# Mutating an antibody Fv against a gammaproteobacterial toxin

The target is a toxin from Gammaproteobacteria: MSVTPFIRPLARQDMLDIWQYTCDKWGRRQADRYLRELAEKLSVLAGMPELGRAADYIFSGLRVYHFRHHIVLYQITATHIDIIRVLHERMDVTQHPLS

The starting Fv, numbered sequentially along each chain: VH: EVQLVQSGAEVKKPGSSVKVSCKASGGVFSSAEYSWVRQAPGQGLEWMGGINLAFDTINYAQKFQGRVTITADESTSTAYMELSSLRSEDTAVYYCARLDLFDLDDEDVSWGQGTLVTVSS VL: NFMLTQPHSVSESPGKTVTISCTRSSGNIVLSSVYWYQQRPGSAPTTVIYRDNYRSSGVPDRFSGSIDSSSNSASLTISGLKTEDEADYYCQSYDSSPRATVFGGGTKLTVL

Predicted structure:
């Protein structure tokens, strides 16, 4: 199992949006810190994929990991983990495309 | 640490309105959600609505739709809740609660001290 | 729209462990954070657990929160029960459709 997560295009955009919002409200230092901590946690998750909770009731194989104010949506493949989305915990998962 | 200080107790007549303020000290005002929660005597906590300054949304509980108005003033770091067409059953303690949606060092909910509103005929 | 159901009351002796349940009626509890509040008579609520299982500052480590996805519920557990723990306890979560904050009905904890 690869220790490097694959970050899907929508999840990459989610992370850019988190950085931009945090930068606008809290400044660049806080935004860089948040994204660094998130990236570190995604790497931990890739090494320990069962840390998230199963959410098969949404889509078969979907897993959810809570990171501070956000929910990481991912799935486990034979070779790596796939980061599908990174949504704020206030967002409705069912109203956001998973790809 | 964020502190919330609410306006003082009020006595109102049926049919009037009340506007309760909630001043935040500390934190980032516009990255937080401010909720209004009331508690009638001997009853549980009842959510009335909230303003999410982080995502620029306002939501009201269906029970209060049309009677409650929630606003915020960033220049004074103050959130407001106005309840109109007051009835005796609106007698309650009204709380504001704050959650910063992006704070890395304070992920806790802060509560105001409460504002007693008494509606008497 | 979902409801959070709590027992109306629980009681237990000092030194024992009590668990207060909070069951979500529809949807899935793992998609939203669960908060737990303590309220003593005449006082504002205070947070004891935020984001499922983190203790607020100053809350003793005998308070713990947990999520059980199979029963769609959250729990507040208080071990080593003390008379000062006697209070009302509320769980709270967030509904994203419609956007709303949802409180449980509250649980009166009596320490006998």
């Amino acid at each position: 199992m690869s220790v490097t997560p694959f970050i899907r295009p929508l999840a990459r955009q989610d992370m850019l949006d988190i950085w931009q919002y945090t930068c606008d409200k809290w400044g660049r230092r806080q935004a860089d810190r948040y994204l660094r901590e998130l990236a570190e946690k995604l790497s931990v998750l890739a090494g320990m994929p069962e840390l998230g909770r199963a959410a098969d009731y949404i889509f078969s194989g979907l897993r959810v990991y809570h990171f501070r104010h956000h929910i990481v949506l991912y799935q486990i493949t034979a070779t790596h983990i796939d980061i599908i989305r990174v949504l704020h915990e206030r967002m409705d998962v069912t109203q956001h495309p998973l790809s | 640490e964020v502190q919330l200080v609410q306006s003082g107790a009020e006595v109102k007549k049926p049919g009037s309105s009340v506007k309760v303020s909630c001043k935040a000290s500390g934190g980032v005002f516009s990255s937080a959600e401010y909720s209004w929660v009331r508690q009638a005597p001997g009853q549980g906590l009842e959510w009335m609505g909230g303003i999410n300054l982080a995502f620029d949304t306002i939501n009201y509980a269906q029970k209060f739709q049309g009677r409650v108005t929630i606003t915020a003033d960033e220049s004074t770091s103050t959130a407001y809740m106005e309840l109109s067409s007051l009835r005796s059953e609106d007698t309650a303690v009204y709380y504001c609660a704050r959650l910063d949606l992006f704070d890395l060092d304070d992920e806790d909910v802060s509560w105001g001290q409460g504002t007693l509103v008494t509606v008497s005929s | 729209n979902f409801m959070l159901t709590q027992p109306h009351s629980v009681s237990e002796s000092p030194g024992k462990t009590v668990t207060i349940s909070c069951t979500r009626s529809s949807g899935n509890i793992v998609l939203s954070s669960v908060y737990w509040y303590q309220q003593r008579p005449g006082s504002a609520p205070t947070t004891v657990i935020y984001r499922d299982n983190y203790r607020s500052s100053g809350v003793p480590d005998r308070f713990s929160g947990s999520i059980d996805s199979s029963s769609n519920s959250a729990s507040l557990t208080i071990s080593g029960l003390k008379t000062e723990d006697e209070a009302d306890y509320y769980c709270q979560s967030y509904d994203s459709s419609p956007r709303a904050t949802v409180f449980g009905g509250g649980t009166k904890l009596t320490v006998l």

All structures and outcomes here are computed predictions, and none has been tested at the bench.

## Heavy Glu107→Asp and light Asn28→Ala

The variant carrying heavy Glu107→Asp and light Asn28→Ala is predicted to underperform its parent, the starting design. In the parent, heavy Glu107 in CDR-H3 forms a salt bridge with target Arg68 and rests against target His69, while light Asn28 in CDR-L1 touches target Tyr57. Both mutations shorten a contacting side chain, but the variant has no reliable pose and their effects cannot be separated. Neither is kept.

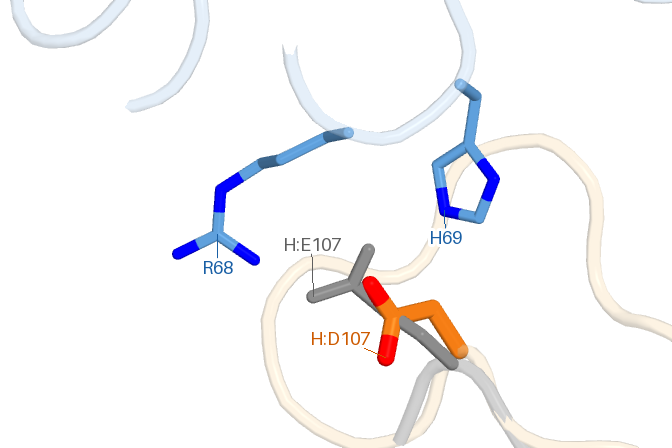
Heavy Glu107→Asp, with the old side chain gray, the new one orange, and target Arg68 and His69 blue. These views use one predicted model apiece and draw its polar contacts as dashes; a bond that most other predictions lack is treated as absent in the text.

## Heavy Phe55→His

Consider heavy Phe55→His: predicted affinity falls far below the parent's. The CDR-H2 phenylalanine lies against target His88 and Met91. Histidine offers a smaller, more polar ring, but this variant cannot be placed confidently on the target, so its contacts provide no explanation. The parent stays.

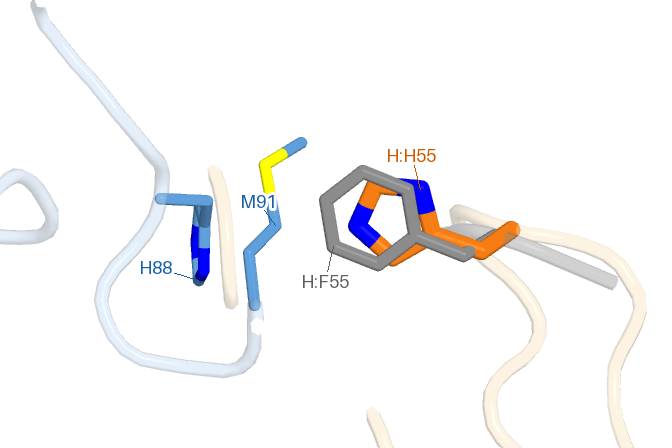
Heavy Phe55→His, overlaid on the parent's pose, with target His88 and Met91.

## Light Arg51→His

The expected effect of light Arg51→His on affinity is strongly detrimental. This CDR-L2 arginine lies against target Arg68 despite their shared charge, a pairing that arginine's flat guanidinium group can permit. Histidine may be too short to preserve the contact, although the variant's pose is too uncertain to tell. Arginine is retained.

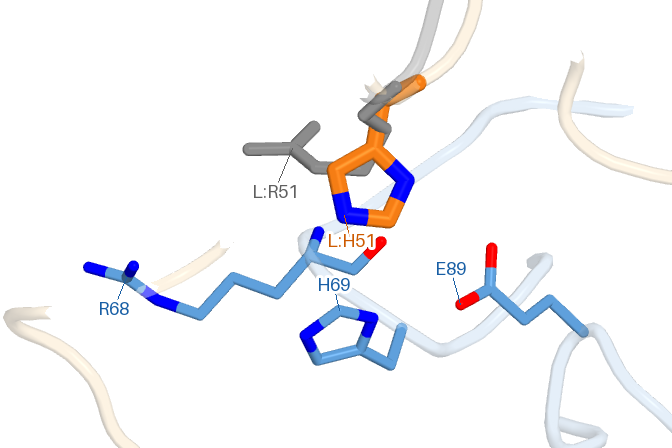
Light Arg51→His with target Arg68, His69 and Glu89.

## Light Ser96→Ala

Introducing light Ser96→Ala is predicted to raise binding. This CDR-L3 position sits against target Asp92 both before and after, so the contacts alone do not explain the gain. Serine makes no hydrogen bond to the target here, and removing its hydroxyl may spare the cost of partly burying a polar group. This variant becomes the parent.

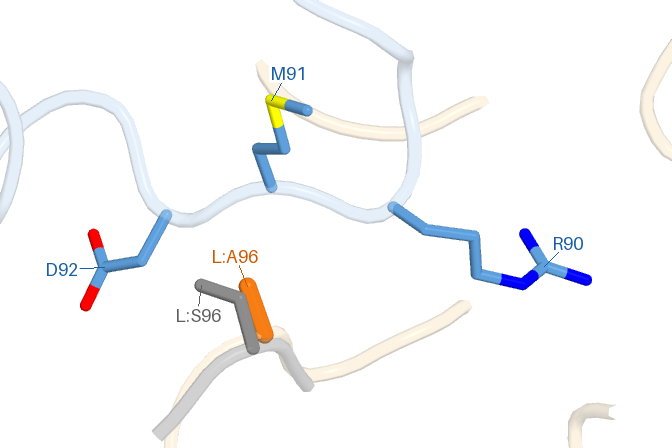
Light Ser96→Ala with target Arg90, Met91 and Asp92.

## Heavy Glu33→Tyr and heavy Asp103→Phe

For heavy Glu33→Tyr with heavy Asp103→Phe, the computed binding verdict is very unfavorable. Heavy Glu33 in CDR-H1 forms a salt bridge with target Arg90. Heavy Asp103 in CDR-H3 touches target Trp26 and has a backbone hydrogen bond with target His69. Replacing both acids with aromatic rings removes charge and adds bulk, and no dependable pose results. Either mutation could be responsible, and both are dropped.

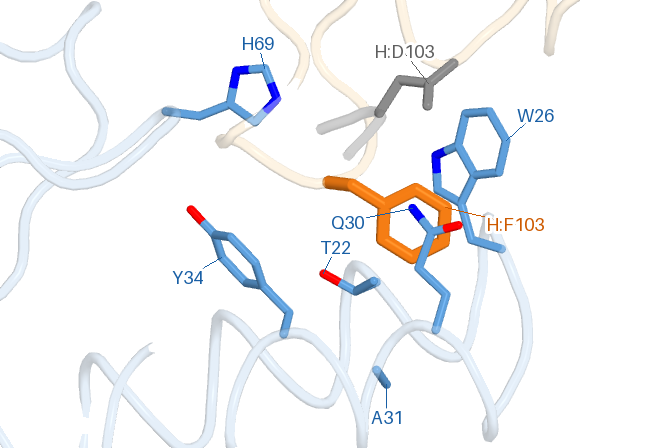
Heavy Asp103→Phe, overlaid on the parent's pose, among target residues including Trp26, Tyr34 and His69.

## Light Arg51→Tyr

The Fv carrying light Arg51→Tyr is predicted to bind far less well than the parent. Tyrosine reaches farther than histidine, yet it too gives no trustworthy pose. Since both rings fare badly, the contact with target Arg68 may depend on arginine's flexibility or its guanidinium group. The parent is unchanged.

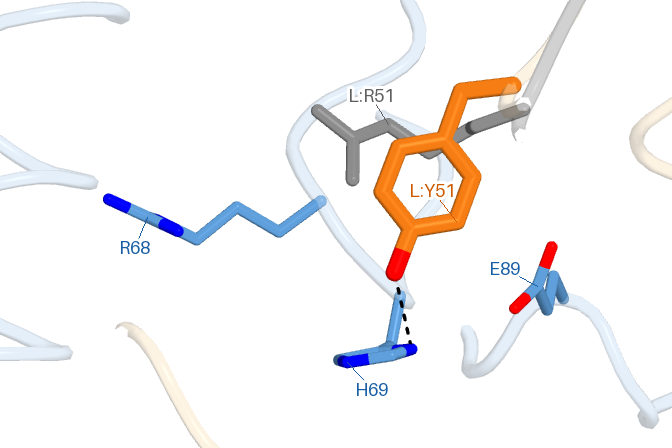
Light Arg51→Tyr with target Arg68, His69 and Glu89.

## Light Leu31→Gly and light Arg51→Lys

Consider light Leu31→Gly together with light Arg51→Lys: modelled affinity is sharply lowered. Glycine removes the CDR-L1 side chain that leans on target Tyr57 and may loosen the loop. Lysine keeps the positive charge beside target Arg68 but lacks the guanidinium group. With simultaneous changes and an uncertain pose, we cannot say whether lysine alone would serve. Neither mutation goes forward.

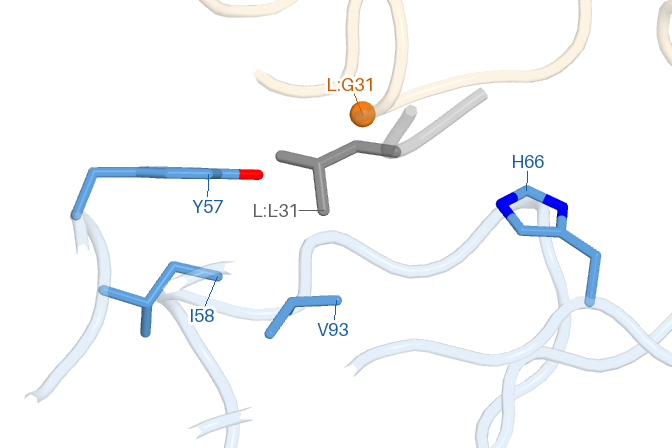
Light Leu31→Gly, overlaid on the parent's pose, with target Tyr57, Ile58, His66 and Val93.

## Heavy Glu107→Asp alone

On its own, heavy Glu107→Asp has a detrimental effect on predicted affinity. Aspartate still touches target His69, but the salt bridge to target Arg68 disappears, as does the backbone hydrogen bond between heavy Leu101 and target His69. Aspartate has the same charge as glutamate with one methylene less, which suggests that reach matters here. Glutamate stays.

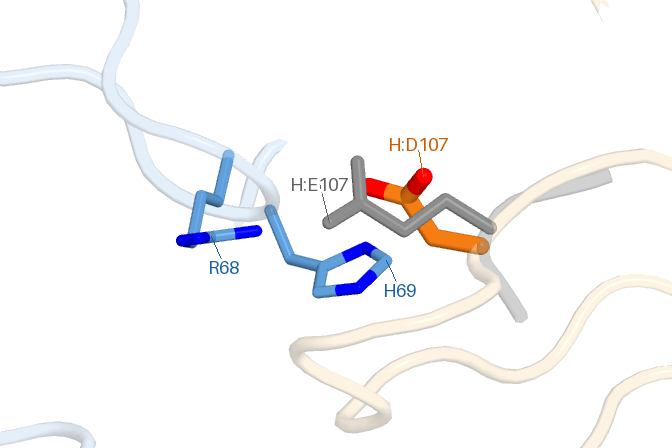
Heavy Glu107→Asp with target Arg68 and His69.

## Heavy Phe55→His on the light Ala96 parent

Introducing heavy Phe55→His into the current parent is expected to leave binding about the same. Histidine keeps the contact with target His88 but loses target Met91, and heavy Ser30 loses its hydrogen bond to target Lys25. The same mutation fares far worse in the starting design, which differs only at light position 96. The contacts do not explain this discrepancy, so treat the apparent tolerance cautiously. Phenylalanine is retained.

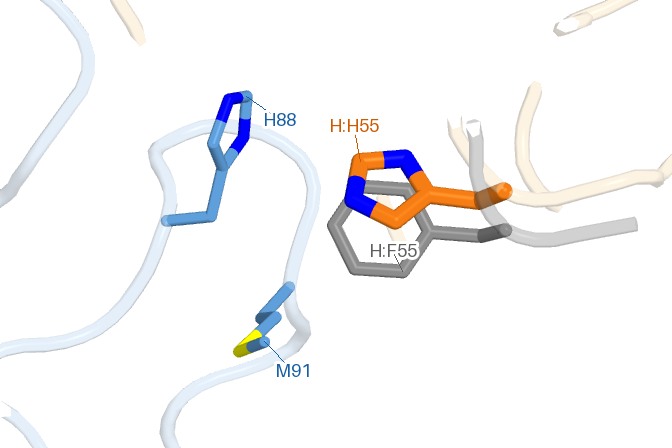
Heavy Phe55→His with target His88 and Met91.

## Light Asn28→Tyr

For light Asn28→Tyr, the predicted binding verdict is favorable. Asparagine touches only target Tyr57, whereas tyrosine also reaches target Ile58. Its broad ring probably covers this hydrophobic loop patch better. Nearby, light Val30 gains contact with target Val64 while light Leu31 leaves target Tyr57. Farther away, a backbone hydrogen bond between heavy Leu53 and target Lys25 appears as the bond from heavy Ser30 is lost. This variant becomes the parent.

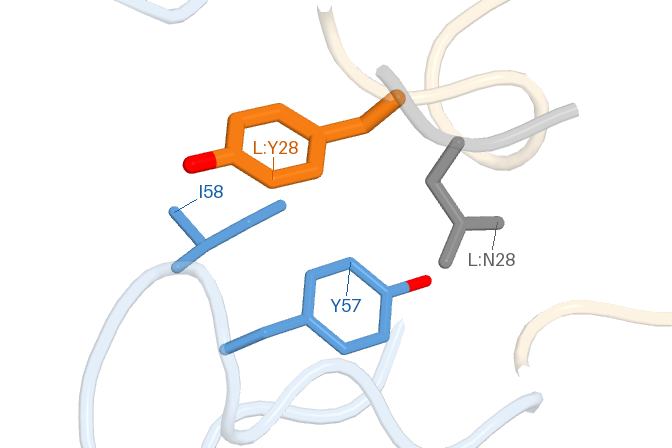
Light Asn28→Tyr with target Tyr57 and Ile58.

## Heavy Val28→Ile and light Asn53→Glu

The variant carrying heavy Val28→Ile and light Asn53→Glu outperforms the parent in predicted binding. In CDR-H1, valine rests on target Trp26, which isoleucine only grazes. In CDR-L2, asparagine has no consistent target contact, and glutamate just brushes target Arg53. Attraction between those opposite charges might help, but such faint contacts do not explain the gain, and neither mutation can be credited alone. Both join the parent.

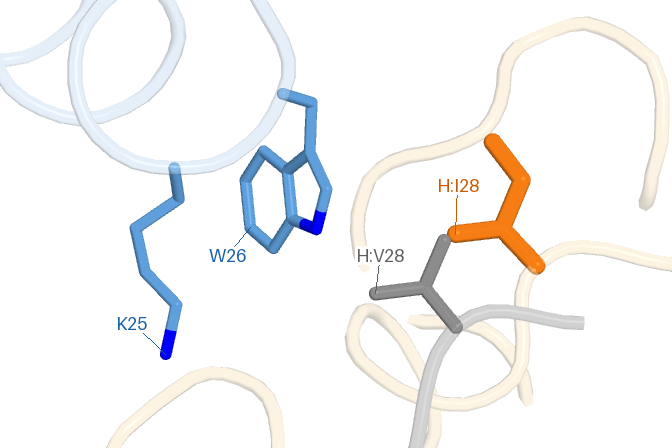
Heavy Val28→Ile with target Lys25 and Trp26.

## Light Ser33→Glu

Consider light Ser33→Glu: relative to the parent, expected affinity is greatly lowered. The small CDR-L1 serine hydrogen-bonds to target Glu89. Glutamate reaches target His66, but gives up that bond and brings its negative charge close to target Glu89, so repulsion is a likely cause. Contacts of heavy Phe55 with target Arg90, heavy Leu101 with target His69, and light Val30 with target Val64 also disappear. Serine stays.

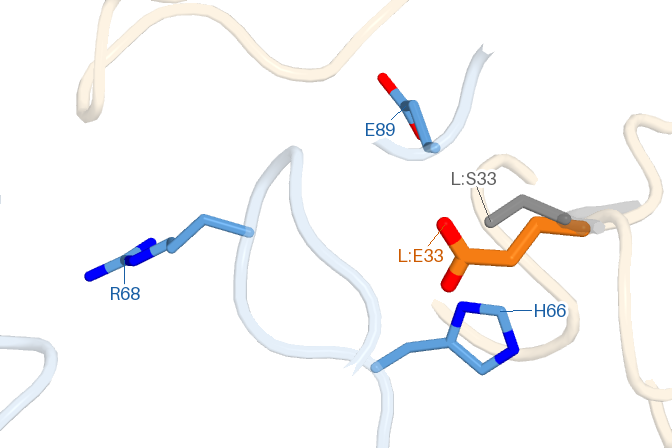
Light Ser33→Glu with target His66, Arg68 and Glu89.

## Heavy Leu104→Tyr and light Tyr94→Ala

The modelled effect of heavy Leu104→Tyr with light Tyr94→Ala on affinity is severely detrimental. Heavy Leu104 in CDR-H3 nestles against the target's helical Arg33, Tyr34 and Glu37, and against target Arg68, with which it shares a backbone hydrogen bond. Light Tyr94 in CDR-L3 lies against target Arg90. The larger side chain may crowd the first site, and alanine may leave a gap at the second, but no reliable pose distinguishes these possibilities. Both are discarded.

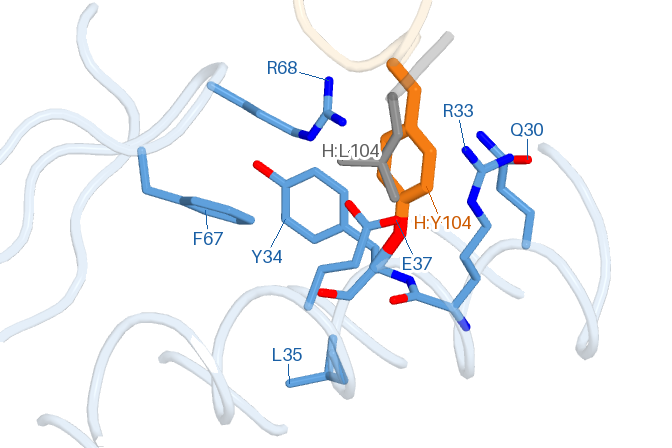
Heavy Leu104→Tyr among target residues including Arg33, Tyr34, Glu37 and Arg68.

## Heavy Asp105→Tyr

Introducing heavy Asp105→Tyr is predicted to lower binding. The CDR-H3 aspartate forms a salt bridge with target Arg33. Tyrosine instead lies against that arginine and hydrogen-bonds to both it and target Glu37. Further hydrogen bonds appear elsewhere, while heavy Leu99 and Leu101 lose touch with target His69. The added bonds apparently do not repay the lost charge pairing and packing. Aspartate is retained.

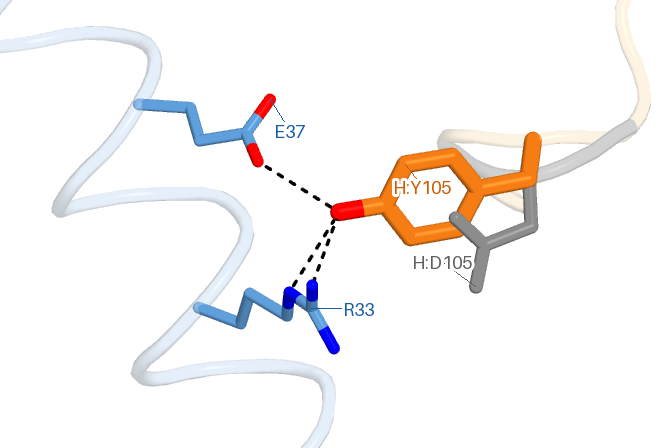
Heavy Asp105→Tyr with target Arg33 and Glu37.

## Heavy Asp100→His

For heavy Asp100→His, the computed binding verdict is strongly unfavorable. This CDR-H3 position keeps its backbone hydrogen bond to target His69, so its own contact does not explain the drop. However, heavy Leu99 and Leu101 no longer rest on target His69, and heavy Ala54 loses a backbone hydrogen bond to target Lys25. Aspartate may therefore act indirectly, by supporting the shape of the loop. The mutation is not kept.

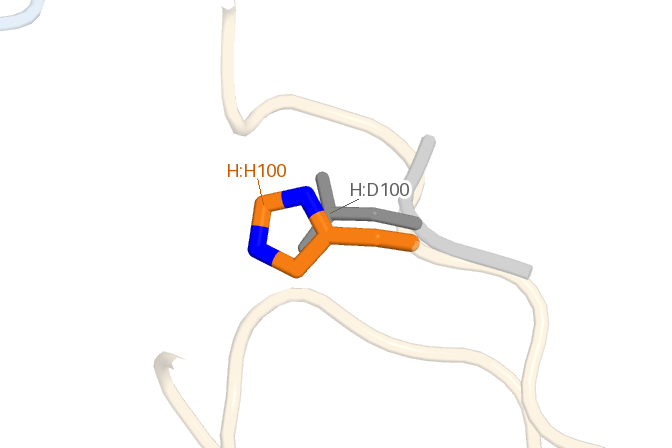
Heavy Asp100→His, with no target residue near enough to be drawn.

## The resulting design

The best design carries light Ser96→Ala, light Asn28→Tyr, heavy Val28→Ile and light Asn53→Glu. It is predicted to bind far better than the starting Fv, and its interface is modelled with confidence.

Its sequence is: VH: EVQLVQSGAEVKKPGSSVKVSCKASGGIFSSAEYSWVRQAPGQGLEWMGGINLAFDTINYAQKFQGRVTITADESTSTAYMELSSLRSEDTAVYYCARLDLFDLDDEDVSWGQGTLVTVSS VL: NFMLTQPHSVSESPGKTVTISCTRSSGYIVLSSVYWYQQRPGSAPTTVIYRDEYRSSGVPDRFSGSIDSSSNSASLTISGLKTEDEADYYCQSYDASPRATVFGGGTKLTVL

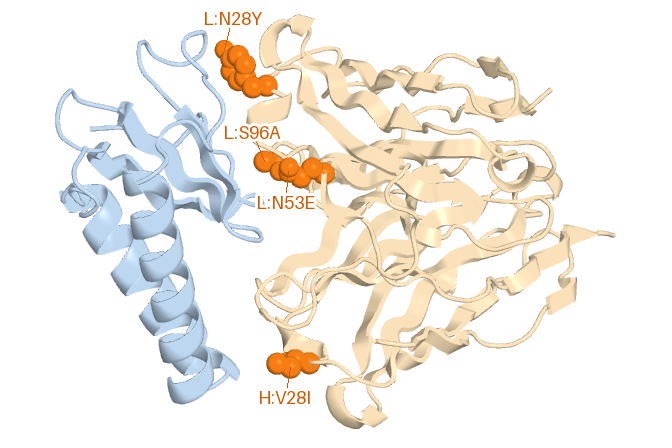
The whole final complex, with the target pale blue, the Fv pale orange, and side chains that differ from the start as orange spheres.

## What this target wants from a binder

The predictions favor acidic side chains opposite several target arginines: heavy Asp105 at Arg33, and heavy Glu107, with its full length, at Arg68. Heavy Glu33 pairs similarly with target Arg90, although its contribution is not isolated.

They also favor nonpolar coverage. Light Tyr28, Val30 and Leu31 span the patch around target Tyr57, Ile58 and Val64, where tyrosine at light 28 improves on asparagine. Heavy Phe55, Leu101 and Phe102 gather around target His88, heavy Leu104 fits beside target Tyr34, and light Tyr94 meets target Arg90. Near the target's acids, small residues are preferred: light Ser33 as a hydrogen-bond partner for Glu89, and light Ala96 against Asp92. Heavy Ile28 and light Glu53 are supported only as a pair.

The predictions argue against placing a negative charge beside target Glu89, trading the salt bridge at heavy 105 for neutral contacts, or replacing light Arg51 with histidine or tyrosine. They also favor keeping heavy Asp100, whose side chain seems to matter even though its hydrogen bond to the target survives mutation.